# A nanobody against an HD domain-containing protein

The target was an HD domain-containing protein from Bacillota.

Target sequence: MGFVRIKQFISAITSKLTSADKEFISKYLNKQEQNLFYQMDLPTQKHCLNTAYTCLELINGNPELDKKILLKSALLHDCGKKAGELKTWHRVVIVLTNKLCPNLNRYFQRKGRYMEKGTLTRAFYVQSIHSKRGANFADQLNINDAVVQLIKHHHSRYCINKMELQILQQADSLN

Starting nanobody, numbered sequentially rather than by an antibody scheme: QVQLQESGGGLVQAGGSLRLSCAASGNTYSINRMGWYRQAPGKEREFVAAINRGGVTVYADSVKGRFTISRDNAKNTVYLQMNSLKPEDTAVYYCASQPGRYWGQGTQVTVSS

Predicted starting complex, target first:
């Protein structure tokens, strides 16, 4: 029971992107944008890709939604998390800390600004800033401002009253 | 591989309620997200609701406030409570799981006026 299932689970989260996944990415991202996408580690790449697939489902042919803007934003929304900055167990600890002790979470976010790359406390900082840092990366590449704003605000509780942001947030939370 | 089995469909009057179930079997440890989709005759399959392993839910706007998705992780089963049903909800309802995108065979829901 445990060994075979654990091996299958680990293989699923570490498996490469399929050729269909790469085709989807190249359809919505140009070469420079793809470089930004592939700078994330593989688990983050898969998360953004699955968020984009979910966005496509939620659009459901609605012509009022800008499909290209939304899918590009979904693919790039976590580009502020560079490879090597967040380990899988770091994410578990951050989620639990935020749920159980929000004040401690905020303390580590502030302290982590000055900590070495790859440490747990640094991961709290990276998680807290990734939306703004990702938006800055996209802006530096002259990516459409609508995409930049969606990346910047994808964790925001502030209502911008934009359907694409709501869909992005729903898709992100589901994945 | 994952197999999905829906149940609970049927005929109901408008304003009524139905509860759909979807039981997963096979390699269920890999499942994160389970959800419901529906397809009316002559229309494309559309998203209804989904729930992930952590209990996060998302609903299509057309069903929000009327439908509730829930999940029993121990039984690998998701439920769709459908209240205040309308004739427009008439469709075949499909259960799906992610990753791997496995589908059930579907269950008919018919809402009479």
């Amino acid at each position: 029971m445990g060994f075979v299932r654990i091996k299958q689970f680990i293989s699923a989260i570490t498996s490469k992107l399929t050729s269909a996944d790469k085709e989807f990415i190249s359809k919505y991202l140009n070469k420079q944008e793809q470089n930004l996408f592939y700078q994330m580690d593989l688990p983050t790449q898969k998360h953004c890709l699955n968020t984009a697939y979910t966005c496509l489902e939620l659009i459901n042919g609605n012509p009022e939604l800008d499909k290209k803007i939304l899918l590009k934003s979904a693919l790039l929304h976590d580009c502020g998390k560079k490879a090597g900055e967040l380990k899988t167990w770091h994410r578990v600890v951050i989620v639990l800390t935020n749920k159980l002790c929000p004040n401690l979470n905020r303390y580590f976010q502030r302290k982590g600004r000055y900590m070495e790359k790859g440490t747990l406390t640094r991961a709290f900082y990276v998680q807290s800033i990734h939306s703004k840092r990702g938006a800055n990366f996209a802006d530096q590449l002259n990516i459409n401002d609508a995409v930049v704003q969606l990346i910047k605000h994808h964790h925001s509780r502030y209502c911008i009253n934009k359907m694409e942001l709501q869909i992005l947030q729903q898709a992100d939370s589901l994945n | 591989q994952v197999q999905l089995q829906e149940s609970g469909g049927g005929l109901v009057q408008a304003g009524g309620s139905l509860r759909l179930s979807c039981a997963a079997s096979g390699n269920t440890y890999s499942i994160n997200r389970m959800g419901w989709y529906r397809q009316a005759p002559g229309k494309e399959r559309e998203f209804v609701a989904a729930i992930n392993r952590g209990g996060v839910t998302v609903y299509a706007d057309s069903v929000k406030g009327r439908f509730t998705i829930s999940r029993d992780n121990a039984k690998n089963t998701v439920y769709l409570q459908m209240n205040s049903l309308k004739p427009e909800d008439t469709a075949v309802y499909y259960c799906a799981s992610q990753p791997g995108r496995y589908w059930g065979q579907g269950t008919q829901v018919t809402v009479s006026s």

Nothing was measured at the bench: all structures and effects on binding were computed predictions.

## The loops facing Leu174 and Glu57

The first candidate combined Ala50Gly in the binder's CDR2 with Arg101Asp in CDR3. Ala50 had rested against the target's Leu174, and Arg101 had formed a salt bridge with its Glu57. With these mutations adopted, the binder was predicted to hold the target more loosely. The pose shifted: Gly50 only grazed Leu174, Asp101 only grazed the target's Gln8, and the binder's Asn52 settled against Leu174. Either the missing methyl group or the reversed charge could have been responsible.

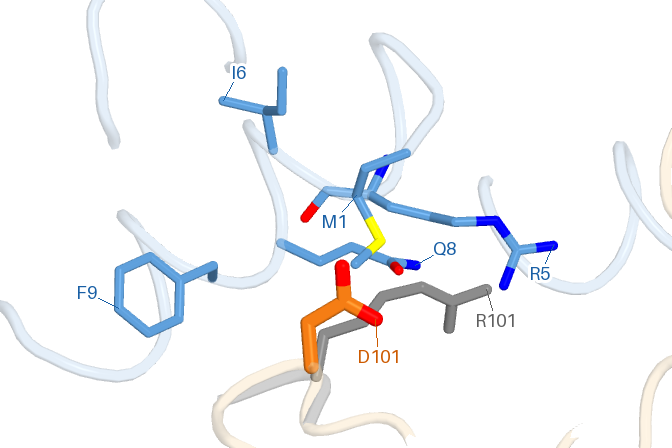
Arg101Asp near target Arg5, Gln8 and Phe9, with the old binder laid onto the new pose, the old side chain gray, the new one orange and target residues blue. Throughout, dashed lines are the polar contacts of just the one model drawn; the text goes by what most predictions agree on, which may be fewer bonds.

The next candidate paired Arg33Tyr in CDR1 with Val56Ile in CDR2. Arg33 had made a hydrogen bond to the target's Thr54, a salt bridge to Glu57 and a contact with Leu174, while Val56 had leaned on the target's Ser173. For this variant, predicted binding improved, and it became the parent sequence. Tyr33 gave up the salt bridge but kept the hydrogen bond and lay against both Thr54 and Leu174; Ile56 stayed on Ser173. The binder's Phe47 gained a backbone hydrogen bond to target Asn60, its Asn52 met Leu174, and its Val58 left target Leu58. An aromatic ring plausibly suited this partly nonpolar surface, although the pair alone could not apportion credit.

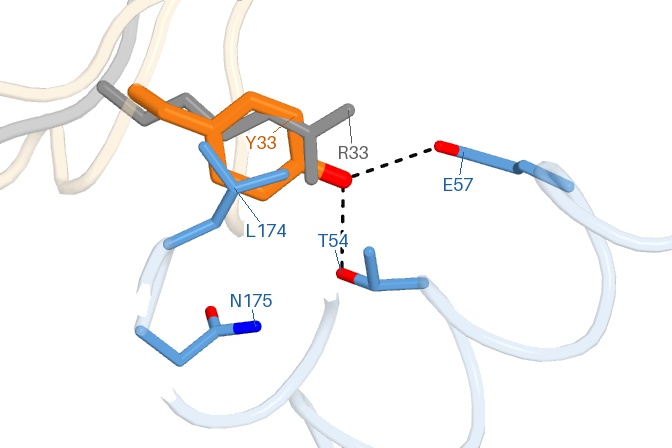
Arg33Tyr with target Thr54, Glu57, Leu174 and Asn175.

## CDR2 at the target's C-terminal helix

Val58Gly removed a binder side chain that had nestled against the target's Gln170 and Leu174. The variant was expected to show much weaker binding than the parent sequence. No reliable bound arrangement emerged, so new contacts could not be described. Glycine probably left a nonpolar patch uncovered, and may also have made the backbone too flexible.

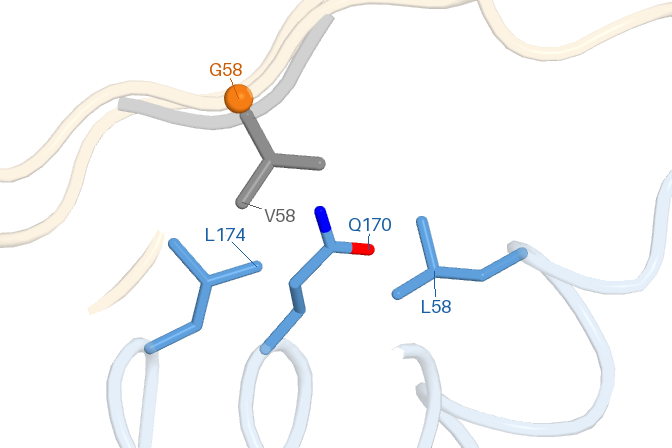
Val58Gly laid onto the parent's pose, with target Leu58, Gln170 and Leu174.

Asn52Tyr was examined next, at a binder residue that had hydrogen-bonded to the backbone of target Ser173 and touched Leu174. Modelled binding was greatly diminished by it. Again the binder could not be placed with confidence. The likeliest explanation was that a large ring did not fit so close to the target's backbone.

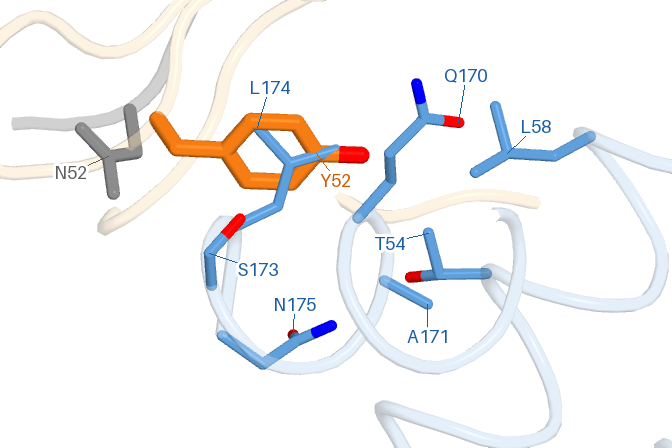
Asn52Tyr laid onto the parent's pose, with target residues including Gln170, Ser173 and Leu174.

## CDR1 and CDR3 beside Thr54 and Glu57

Asn27Thr and Tyr33Arg came together in CDR1. Asn27 had lain against the target's Gln8, and Tyr33 had engaged Thr54 and Leu174. The resulting complex was predicted to be looser than that of the parent sequence. Thr27 found no lasting partner, while Arg33 bonded to Thr54 and regained the Glu57 salt bridge without covering Thr54 or Leu174. The binder's Val58 returned to target Leu58, and its Phe47 lost the bond to Asn60. Lost packing at either mutated position could have mattered.

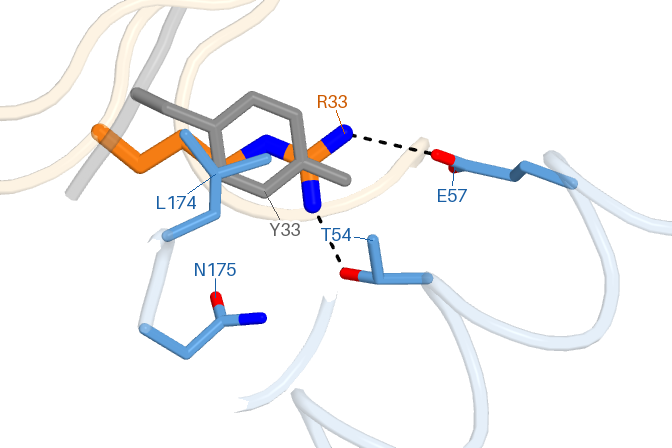
Tyr33Arg, from the candidate also carrying Asn27Thr, with target Thr54, Glu57 and Leu174.

Tyr33Arg was also tried alone, replacing the ring that had sat on target Thr54 and Leu174. Binding dropped, according to the model. Arg33, Val58 and Phe47 behaved as in the preceding candidate, and hydrogen bonds appeared from binder Asn27 to target Gln8 and from binder Glu46 to target Asn60. Since Ile56 was still present, this comparison isolated the advantage of tyrosine over arginine. Close packing at position 33 appeared to be worth more than an exposed salt bridge, which must compete with water.

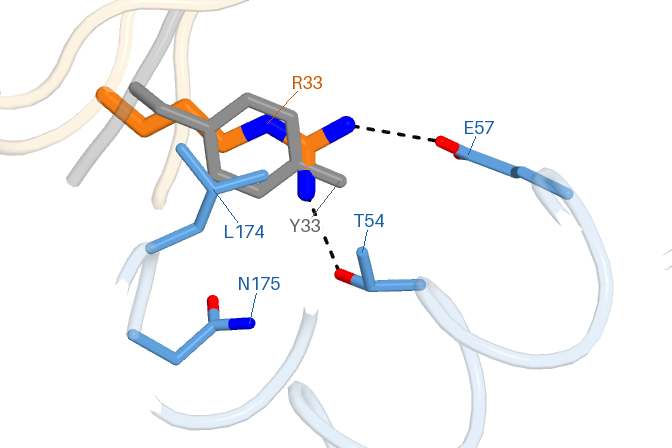
Tyr33Arg alone, with target Thr54, Glu57, Leu174 and Asn175.

Gln98Arg altered a CDR3 residue that had only brushed the target's Glu57. Once it was adopted, the binder was predicted to grip the target more tightly, and this candidate became the parent sequence. Arg98 formed a salt bridge with Glu57, with no other contact changes noted. Its length and positive charge apparently satisfied the carboxylate while leaving Tyr33 in place.

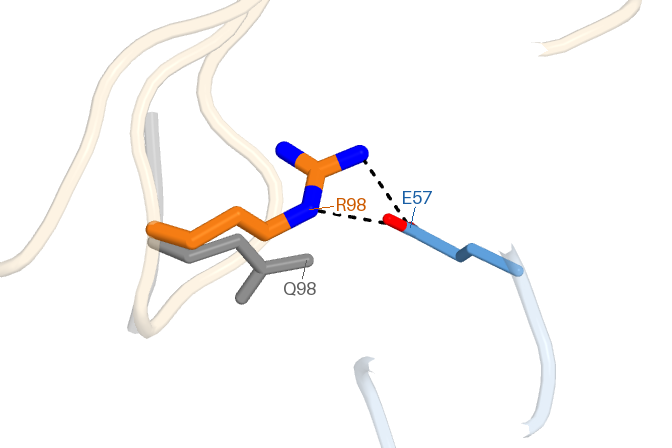
Gln98Arg with target Glu57.

## The rim around Ser173 and Leu174

Asn52Tyr and Val58Tyr placed two rings in CDR2, where Asn52 had contacted the target's Ser173 and Leu174, and Val58 its Gln170 and Leu174. For this variant, computed binding deteriorated sharply. In a shifted pose, Tyr52 lay on Thr54 and Leu174 and hydrogen-bonded to Glu57, while Tyr58 met target Leu58. The binder's Tyr33 moved from Thr54 to Glu57, its Asn32 lost a hydrogen bond to target Asn175, and its Tyr29 reached target Phe9. The added bulk seemed to displace the binder, and the new contacts did not compensate.

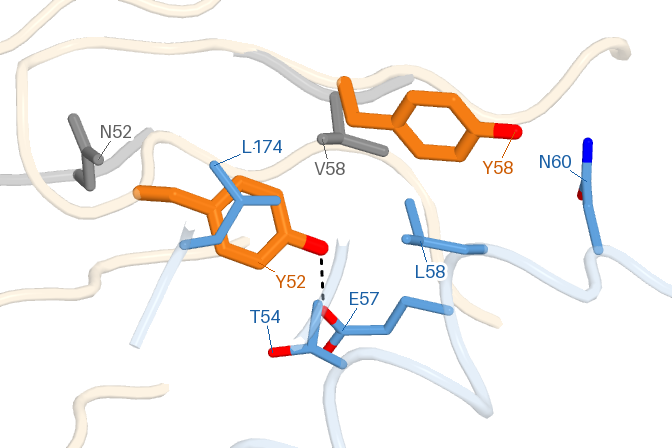
Asn52Tyr and Val58Tyr, with the old binder laid onto the new pose and target Thr54, Glu57, Leu58 and Leu174 drawn.

Asn52Gly removed the side chain that had bonded to the target's Ser173 backbone and touched Leu174. The variant was expected to bind about as well as the parent sequence, which was retained. Gly52 lost the hydrogen bond and kept only a faint contact with Leu174. Set beside the tyrosine results, this suggested that staying small mattered more here than making the bond.

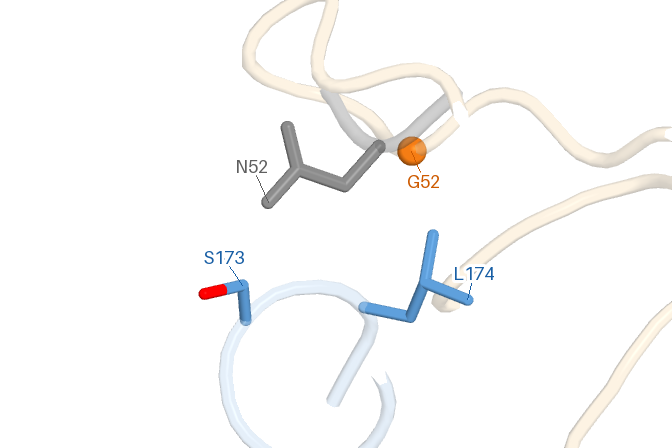
Asn52Gly with target Ser173 and Leu174.

Asn32Val in CDR1 was then examined together with Asn52Tyr. Asn32 had hydrogen-bonded to the target's Asn175, and Asn52 had engaged Ser173 and Leu174. Predicted binding was severely diminished, and no trustworthy pose was found. Valine could not supply the side-chain hydrogen bond, but Tyr52 had been similarly damaging alone, so the importance of Asn32 remained unresolved.

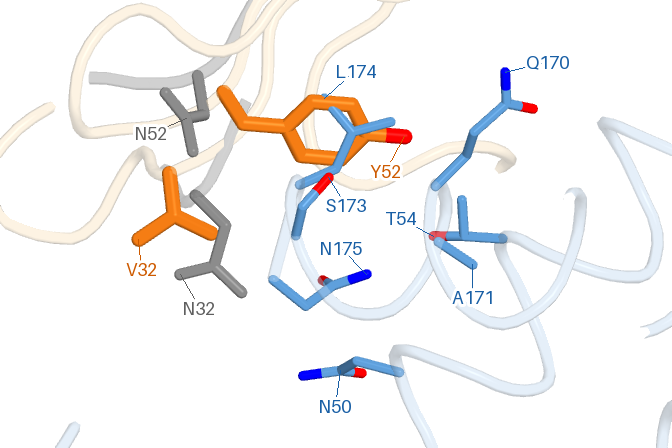
Asn32Val and Asn52Tyr laid onto the parent's pose, with target residues including Ser173, Leu174 and Asn175.

Tyr33Gly and Val58Ile changed two binder residues that had shared the target's Leu174, with Tyr33 also reaching Thr54 and Val58 reaching Gln170. The modelled complex was far looser than that of the parent sequence, and its geometry was too uncertain to interpret. Loss of the ring was the more plausible cause, but isoleucine was not tested separately and could not be cleared.

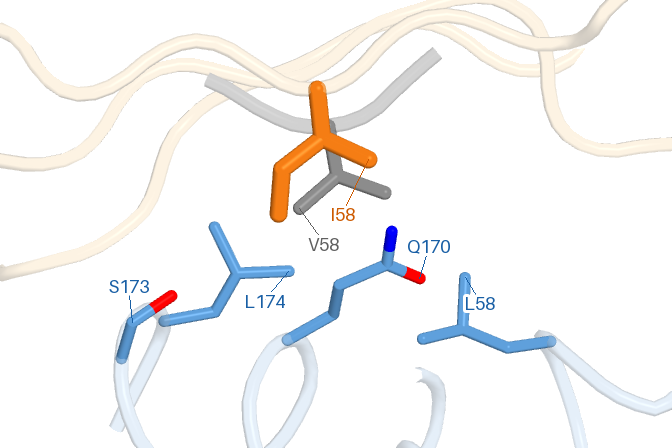
Val58Ile, from the candidate also carrying Tyr33Gly, with target Leu58, Gln170, Ser173 and Leu174.

## Charge and hydrogen bonding along the Thr54 helix

Arg98Glu was tried, reversing the binder charge that had paired with the target's Glu57. Binding fell in the prediction. Glu98 made no stable target contact, and the binder's framework residue Tyr37 also lost its hydrogen bond to Glu57. The order of preference at position 98, positive over neutral and over negative, was consistent with an electrostatic response to that carboxylate.

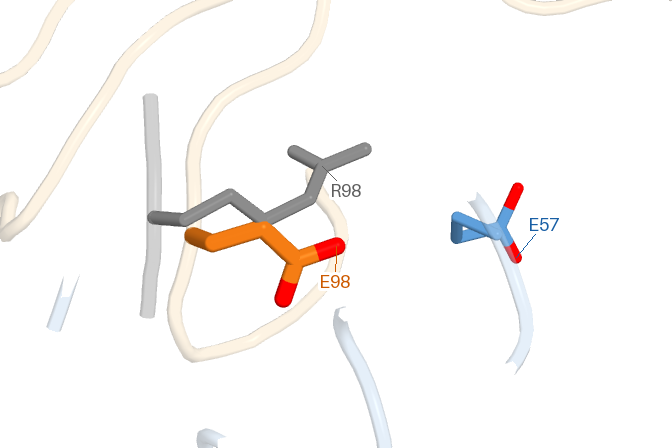
Arg98Glu with target Glu57.

Tyr33His put a smaller ring where tyrosine had covered the target's Thr54 and Leu174 and hydrogen-bonded to Thr54. With this mutation, the binder was predicted to bind more loosely. His33 kept both packing contacts but not the hydrogen bond, while the binder's Arg101 gained a salt bridge to Glu57. Arginine at position 33 had offered the bond without the packing, and histidine the reverse, so tyrosine was probably preferred for supplying both.

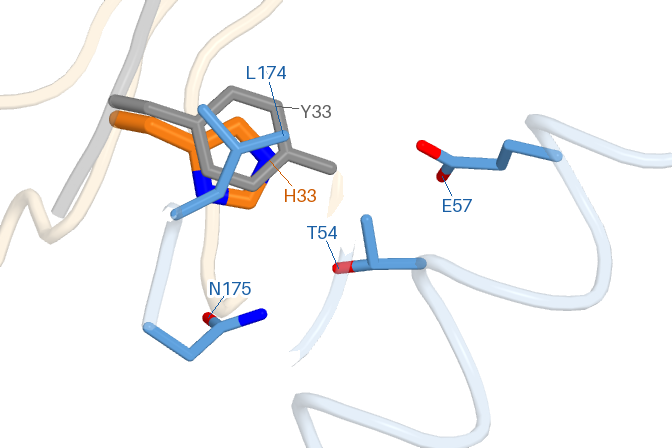
Tyr33His with target Thr54, Glu57, Leu174 and Asn175.

## The edge near Gln8 and Asn50

Tyr29Ile changed a CDR1 residue that had scarcely reached the target's Arg5. For this variant, computed binding persisted essentially unchanged, and the parent sequence was kept. Ile29 rested against the target's Gln8 instead. This peripheral contact apparently contributed little.

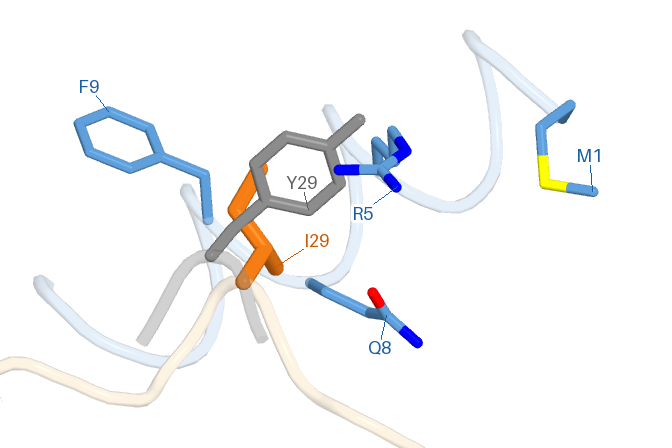
Tyr29Ile with target Met1, Arg5, Gln8 and Phe9.

Asn27Leu in CDR1 was combined with Pro99Ser in CDR3. Asn27 had by then only skimmed the target's Gln8, and Pro99 had sat against its Asn50. The variant was expected to show far weaker binding than the parent sequence. Leu27 packed against Gln8, the binder's Tyr29 met Gln8 and Phe9, and Ser99 touched target Tyr53 and hydrogen-bonded to Thr54. However, the binder's Tyr37 and Arg98 both lost their polar links to Glu57. Removing proline may have relaxed the loop that positioned Arg98, although a pull from Leu27 was also possible.

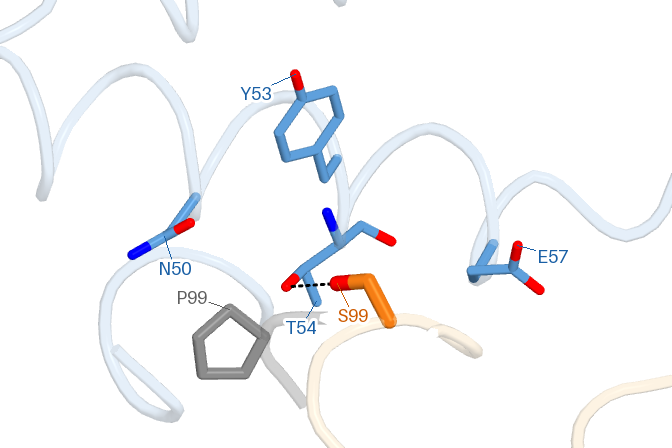
Pro99Ser, with the old binder laid onto the new pose and target Asn50, Tyr53, Thr54 and Glu57 drawn.

## What the target favored

The best design carried Arg33Tyr, Val56Ile and Gln98Arg. It was predicted to bind far better than the starting nanobody, with moderate confidence in the modelled interface.

Final sequence: QVQLQESGGGLVQAGGSLRLSCAASGNTYSINYMGWYRQAPGKEREFVAAINRGGITVYADSVKGRFTISRDNAKNTVYLQMNSLKPEDTAVYYCASRPGRYWGQGTQVTVSS

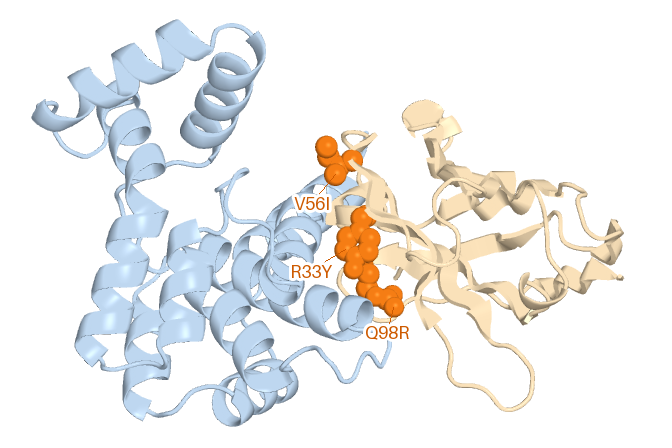
The final complex, with the target pale blue, the binder pale orange and side chains that differ from the start shown as orange spheres.

The predictions favored a binder that surrounded the target's Leu174 and satisfied its Glu57. Binder position 33 called for tyrosine, offering both a ring and a hydrogen bond to Thr54. Position 58 suited a compact nonpolar side chain such as valine, position 52 needed to stay small, and position 98 preferred arginine, which joined Tyr37 at Glu57. The binder's Ala50, Pro99 and Asn32 seemed prudent to keep, though none was varied alone. Its Phe47 supplied a framework contact with target Leu58 and Asn60, and the value of Ile56 was never isolated.

The predictions argued against bulk at binder position 52, glycine at 58, acid at 98 and replacement of Tyr33. They also gave no support for adding contacts near the target's Gln8, particularly at the expense of those to Glu57.